The target is a bacterial thioesterase domain-containing protein.

Target sequence: MPTIRVDEGYAEVVIAVRHDFLHAAGAVHGAVYFKALDDAAFFAVNSLVNDVFVLTVSFNIYLTRPISGGEMKATGQVVHRSQRLFIAQSRLLDSDGREIAWGSGTYMRSAIPLSPEVGYE

Starting binder sequence: SDLKLSSFEINGYLLLDIEYKEGGVLMLIFAIGNIDPNDPDYKEVLDIIEKELKELIEKAKKIPSLTEEEKKRVEEFIQRYIDLVKRKKKEQ

The predicted pose of the binder on its target:
């Protein structure tokens, strides 16, 4: 059950490690690392976009160390914005504050509005 | 050789995974099926992805532990996806 905090261009996502996150060697699957990093970066971007849906275009990931228990904390920070594009960096920390992964994602504004007019029909 | 090159499609994203000796990893995930071809920004998204794929080649060329043969294998691997992106741009 993740805990999410969002500020202007910044987000934190805290996730408890569960057994279904683990692969045979007892470490967290790479897909979980990606999801956590992307979610934190995505929420950071989404905090600055209130009129349309935001899409993940690409994401670079660097894995530093495995984790098998405790909590993971992903932080996301927007580091560049333009008319349609945002770049956000994210870090994934273990419960001791050690970095276990980091990444950089490119996000864009979509053509799909979030407005009530989309929802009325 | 310790070089492992793989790709997977997950939820409309394509993941490229380049693993090399001493635990080295380069990875790029990018949208492939999540973007509507009729979206007015479709070509710009593909241009960004193509640029990032080309930058991944340049990152790989700078890895000191890869032999020249291994660098060529990585470049050929990534080039297939550059070609895929170029084809999608032409289908517009």
């Amino acid at each position: 059950m993740p805990t999410i905090r969002v500020d202007e261009g910044y987000a934190e996502v805290v996730i408890a490690v569960r057994h279904d996150f683990l692969h045979a060697a007892g470490a967290v699957h790479g897909a979980v690392y990606f999801k956590a990093l992307d979610d934190a970066a995505f929420f950071a971007v989404n905090s600055l976009v209130n009129d349309v849906f935001v899409l993940t275009v690409s994401f670079n990931i660097y894995l530093t160390r495995p984790i098998s228990g405790g909590e993971m904390k992903a932080t996301g920070q927007v580091v560049h914005r333009s008319q349609r594009l945002f770049i956000a960096q994210s870090r994934l920390l273990d419960s001791d504050g050690r970095e276990i992964a980091w990444g950089s994602g490119t996000y864009m504004r979509s053509a799909i509005p979030l407005s009530p007019e989309v929802g009325y029909e | 050789s310790d070089l492992k090159l793989s790709s997977f499609e997950i939820n409309g994203y394509l993941l490229l995974d380049i693993e090399y000796k001493e635990g080295g990893v380069l990875m790029l995930i990018f949208a492939i099926g999540n973007i509507d071809p009729n979206d007015p920004d479709y070509k710009e998204v593909l241009d960004i992805i193509e640029k990032e794929l080309k930058e991944l080649i340049e990152k790989a060329k700078k890895i000191p532990s890869l032999t020249e043969e291994e660098k060529k294998r990585v470049e050929e691997f990534i080039q297939r996806y550059i070609d895929l992106v170029k084809r999608k741009k032409k289908e517009q």

Every structure and every verdict on binding here comes from computation, not from experiment.

## Mutant 1: I48T and E52R

We begin in the binder's helix with I48T and E52R. The starting design has no reliable placement on the target, so neither old residue has a known partner. Compared with that design, the binder carrying both changes shows a predicted loss of affinity. It cannot be placed reliably either, so contacts offer no explanation.

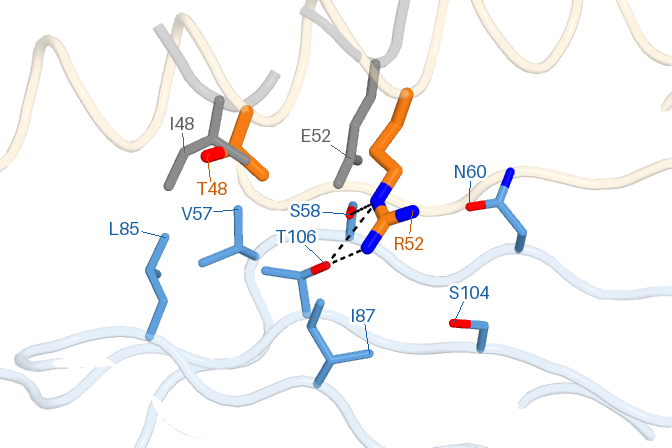
Binder changes I48T and E52R with target V57, S58 and T106, showing old side chains in gray, new ones in orange and target residues in blue. Throughout, dashed lines are the polar contacts of just the one model drawn; some don't hold up in repeat predictions, and the text doesn't count them.

## Mutant 2: V45M and I48Q

In the same helix, V45M lengthens a nonpolar side chain and I48Q introduces a polar one, again with no known contacts to start from. Carrying these, the binder is probably weaker than the starting design. Its position remains uncertain, and we cannot say which change matters.

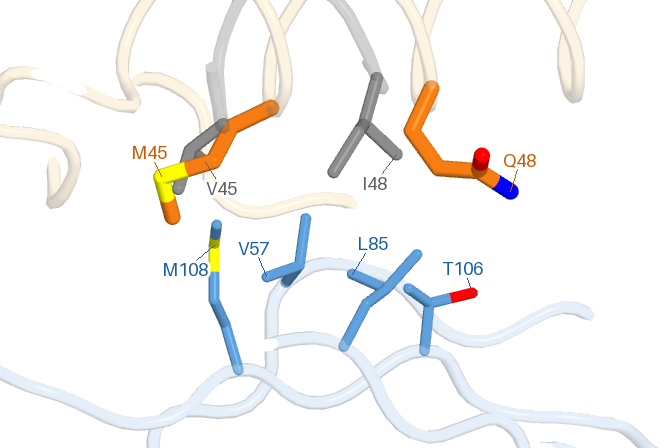
Binder changes V45M and I48Q with target V57, L85, T106 and M108.

## Mutant 3: Y13R

Y13R puts a positive charge in the binder's second strand, replacing a tyrosine with no established partner. This variant probably binds less strongly than the starting design. With still no dependable model of the complex, the cause stays open.

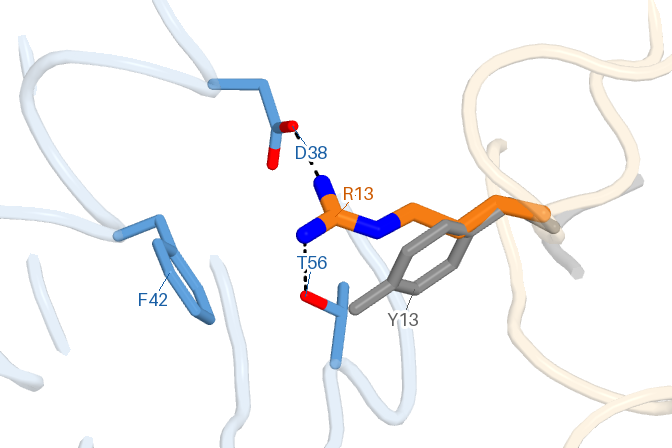
Binder change Y13R with target D38, F42 and T56, the old binder overlaid on the new pose.

## Mutant 4: Y13F and L26P

Y13F removes that tyrosine's hydroxyl, while L26P stiffens a binder loop. Neither old residue has a contact we can trust. Should both changes be made, recognition of the target is predicted to improve greatly.

Now we have a credible complex: F13 rests against target F34 and T56, and P26 against target Y62. A plain ring may suit that spot better than a polar side chain, and proline may steady the approach to the binder's third strand, but we cannot divide the credit. We keep both.

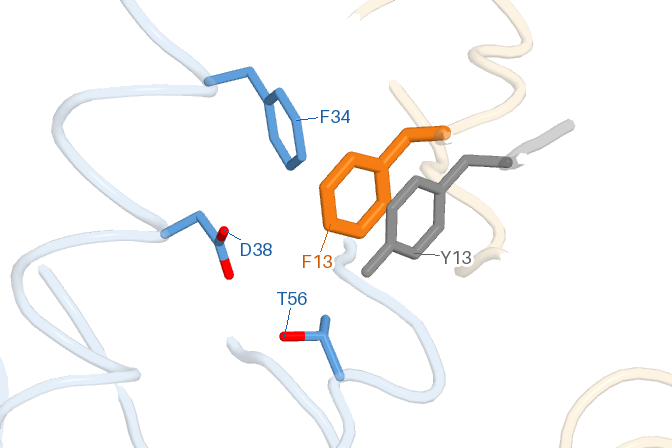
Binder change Y13F with target F34, D38 and T56.

## Mutant 5: E52T

E52T shortens a helix residue that hydrogen-bonds to target S58 and T106. Given this change, predicted binding drops sharply from the best design so far. The binder no longer settles into a reliable position. Threonine is probably too short to reach the two hydroxyl-bearing residues that glutamate bridges, and it is also less comfortable in a helix.

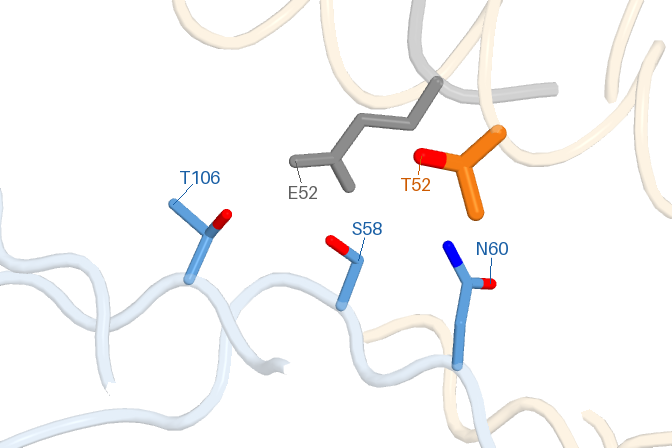
Binder change E52T with target S58, N60 and T106.

## Mutant 6: I10F

Over in the binder's first strand, I10F replaces an isoleucine that only grazes target A31. Compared with the best design so far, the binder carrying I10F shows a predicted gain in affinity.

The new ring lies against A31, F34 and K35 on a target helix, and binder F8 and L15 now also meet target A31. The larger side chain seems to fill space that isoleucine leaves open. We carry I10F forward.

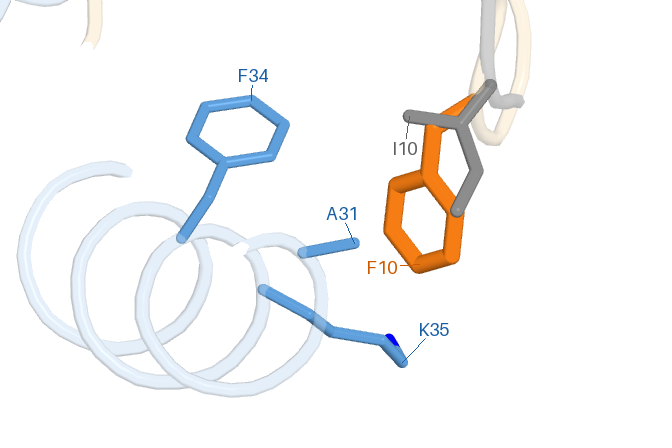
Binder change I10F with target A31, F34 and K35.

## Mutant 7: I29V and E44N

I29V trims a third-strand residue that touches target G30, I61 and L63, with a backbone hydrogen bond to I61. E44N replaces a helix residue that forms a salt bridge with target R84. Carrying both, the binder is probably about as strong as the best design so far.

V29 preserves the isoleucine's contacts, while N44 has no lasting partner. The salt bridge may contribute little, unless the changes offset each other. We keep neither.

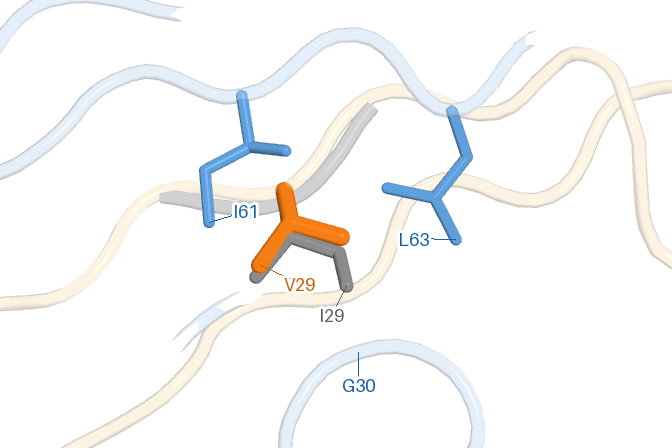
Binder change I29V with target G30, I61 and L63.

## Mutant 8: F30V

Next along the binder's strand, F30V replaces a ring that lies across target S58 and N60. This variant probably binds far less strongly than the best design so far.

Valine merely brushes target F59 and N60. Binder F8 also loses target A31, and binder V25 loses target T64 and R65. The ring apparently provides a broad contact that helps seat the rest of the binder.

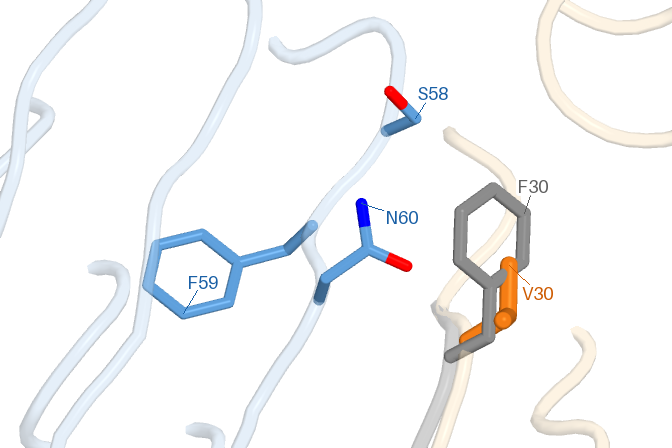
Binder change F30V with target S58, F59 and N60.

## Mutant 9: F30W

F30W puts a larger ring in place of the phenylalanine covering target S58 and N60. Should this change be made, recognition is expected to deteriorate badly.

Tryptophan keeps both partners and even hydrogen-bonds to target N60, and binder P26 gains contact with target L63. But binder M27 loses its packing and backbone hydrogen bond with L63, and binder V25 leaves target R65. The extra bulk may pry the end of the strand away.

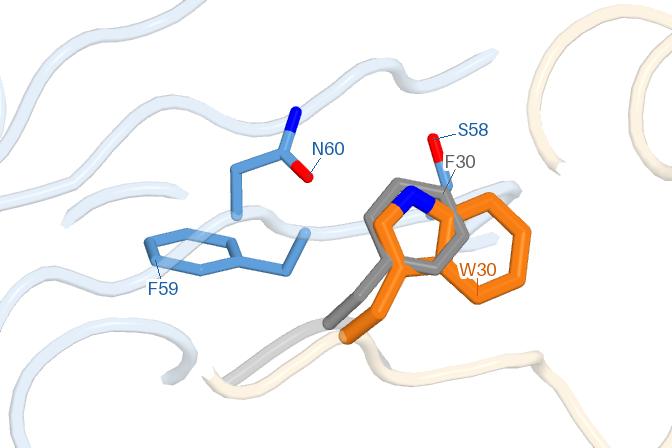
Binder change F30W with target S58, F59 and N60.

## Mutant 10: P26S and F30W

Here P26S accompanies F30W. In the best design so far, the binder's proline just skims target L63, and its phenylalanine covers target S58 and N60. Given the pair, modelled binding falls steeply.

S26 makes no consistent contact, and W30 retains only target S58. Binder V25 loses target R65 and P66, and binder I49 loses target V57. A more flexible loop evidently does not rescue tryptophan, though serine's own effect is unresolved.

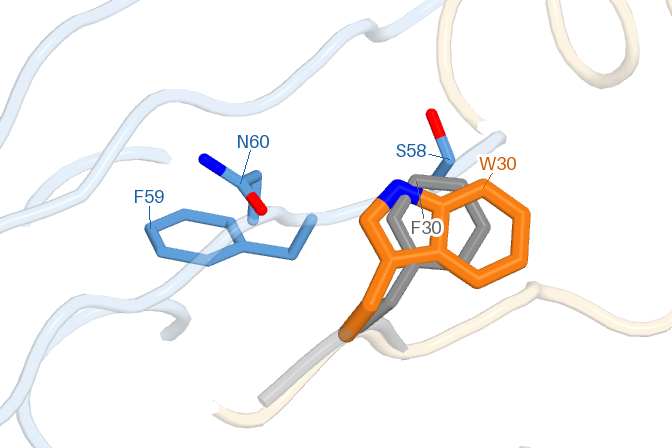
Binder change F30W with target S58, F59 and N60.

## Mutant 11: A31V and V45A

A31V enlarges a binder strand residue that touches target F34 and shares a backbone hydrogen bond with target F59. V45A shrinks a helix residue nestled against target V57 and M108. Compared with the best design so far, this mutant shows a computed gain in affinity.

V31 keeps the old contacts and adds packing against F59, while A45 hardly reaches its partners. Binder K59 now touches and hydrogen-bonds to target Y62. Binder L15 shifts from target A31 to G30, and binder F10 lets go of target K35. Valine suits strands and alanine suits helices, so either change could help. Both go forward.

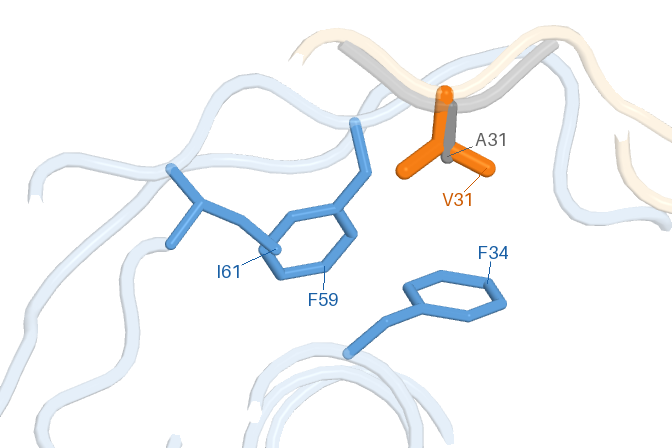
Binder change A31V with target F34, F59 and I61.

## Mutant 12: F30N and E52H

F30N replaces the binder's ring over target S58 and N60, and E52H replaces the glutamate bonded to target S58 and T106. Carrying both, the binder is probably much weaker than the best design so far. No trustworthy complex remains. Both positions have already proved sensitive, so either change could be responsible.

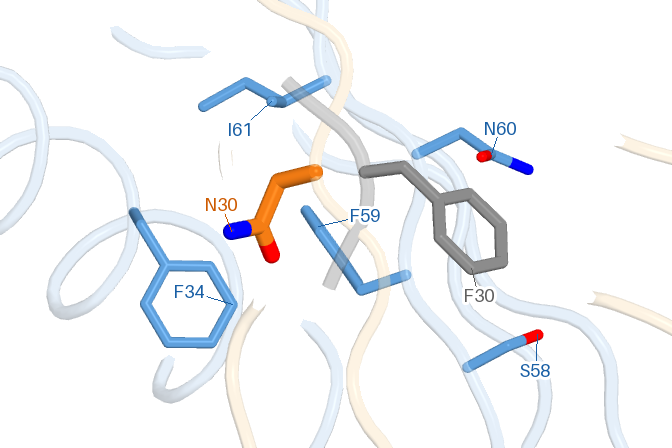
Binder change F30N with target S58, F59 and N60.

## Mutant 13: I48V

I48V removes one carbon from a binder helix residue that leans on target V57. The variant probably binds about as strongly as the best design so far. Valine still reaches V57, and binder V25 picks up target L63. The shorter nonpolar side chain seems sufficient, but with no clear gain we keep isoleucine.

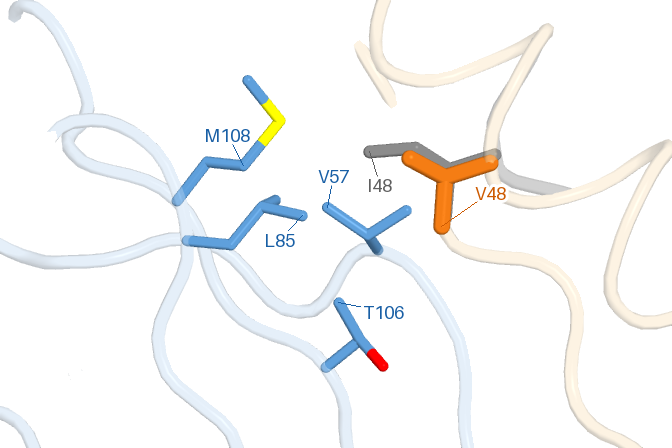
Binder change I48V with target V57, L85, T106 and M108.

## Mutant 14: V31I and I48V

Now V31I joins I48V. Binder V31 sits against target F34 and F59, with a backbone bond to the latter, and binder I48 touches target V57. Should both changes be made, recognition is predicted to deteriorate.

The old contacts survive, I31 additionally reaches target I61, and binder A45 rests on target M108, so contacts alone don't explain the loss. Since I48V is about neutral by itself, suspicion falls on V31I, which may crowd a snug space.

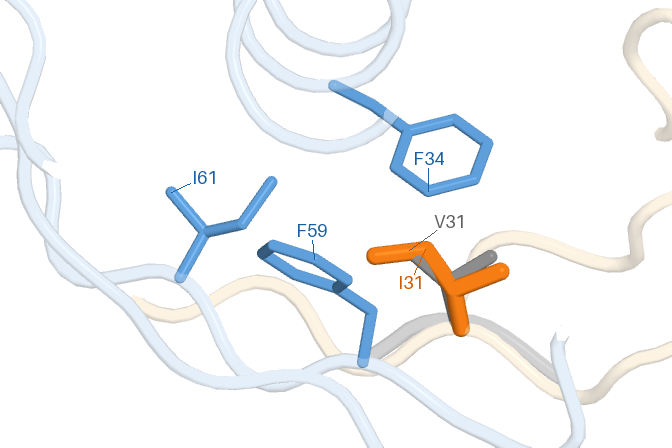
Binder change V31I with target F34, F59 and I61.

## Mutant 15: F30N and I48V

This mutant combines F30N, at the ring covering target S58 and N60, with I48V, at the contact with target V57. Given these changes, predicted binding drops sharply from the best design so far, and the binder's placement becomes unreliable. I48V alone is tolerated, which points to F30N. Although the target residues here are polar, a small amide seems unable to replace the ring's flat surface.

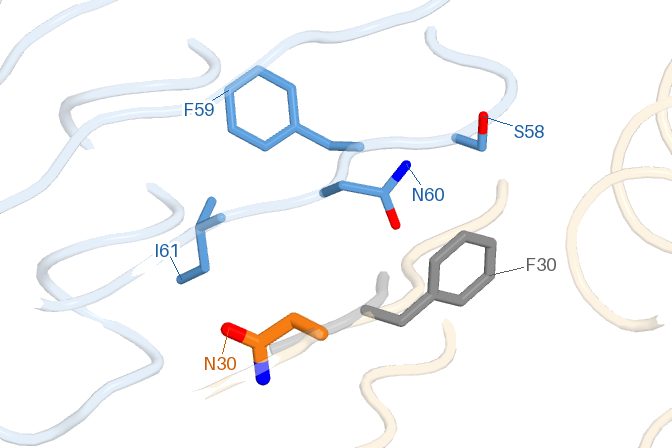
Binder change F30N with target S58, F59, N60 and I61.

## Mutant 16: L28S and F30N

L28S and F30N make two third-strand side chains polar. Binder L28 lies against target Y62, and binder F30 against target S58 and N60. Compared with the best design so far, this binder shows a large predicted loss of affinity. Again there is no dependable complex. Losing the ring could account for that, so we learn little about L28S itself.

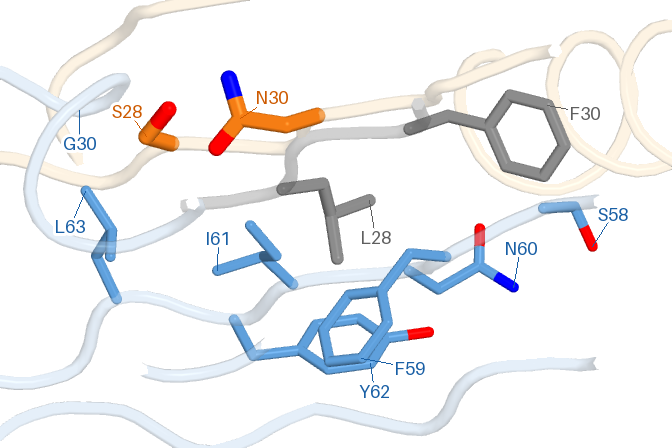
Binder changes L28S and F30N with target S58, N60 and Y62.

## The final design and what the target wants

The best design overall is mutant 11, which carries I10F, Y13F, L26P, A31V and V45A. It has a confidently modelled interface and is predicted to bind far better than the starting design.

Final binder sequence: SDLKLSSFEFNGFLLLDIEYKEGGVPMLIFVIGNIDPNDPDYKEALDIIEKELKELIEKAKKIPSLTEEEKKRVEEFIQRYIDLVKRKKKEQ

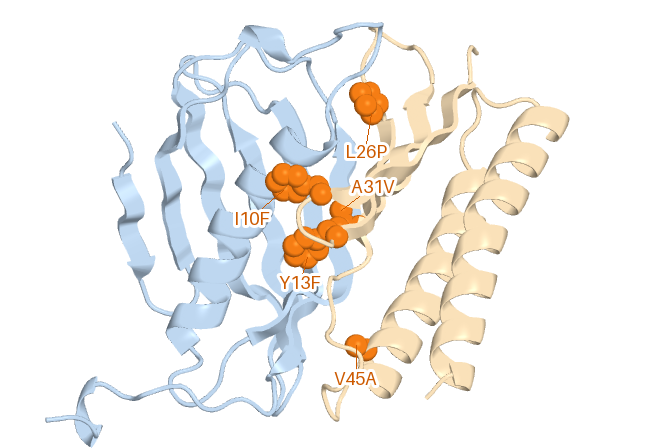
The whole final complex, with the target in pale blue, the binder in pale orange and side chains that differ from the start as orange spheres.

The predictions favor a binder that pairs a strand with the target's own: binder M27, I29, V31 and G33 make backbone hydrogen bonds to target L63, I61, F59 and V57, respectively. Along that strand, they favor phenylalanine at position 30, over target S58 and N60, and valine at 31, against target F34 and F59.

They also favor nonpolar cover for the target helix around G30, A31 and F34, supplied by binder F8, F10, F13 and L15. From the binder's helix, they favor glutamate at 52, reaching target S58 and T106, while either isoleucine or valine at 48 serves against target V57. Binder E44's salt bridge to target R84 looks less important.

What they discourage is a smaller, larger or polar replacement for binder F30, shortening E52 to threonine, and probably going beyond valine's size at position 31.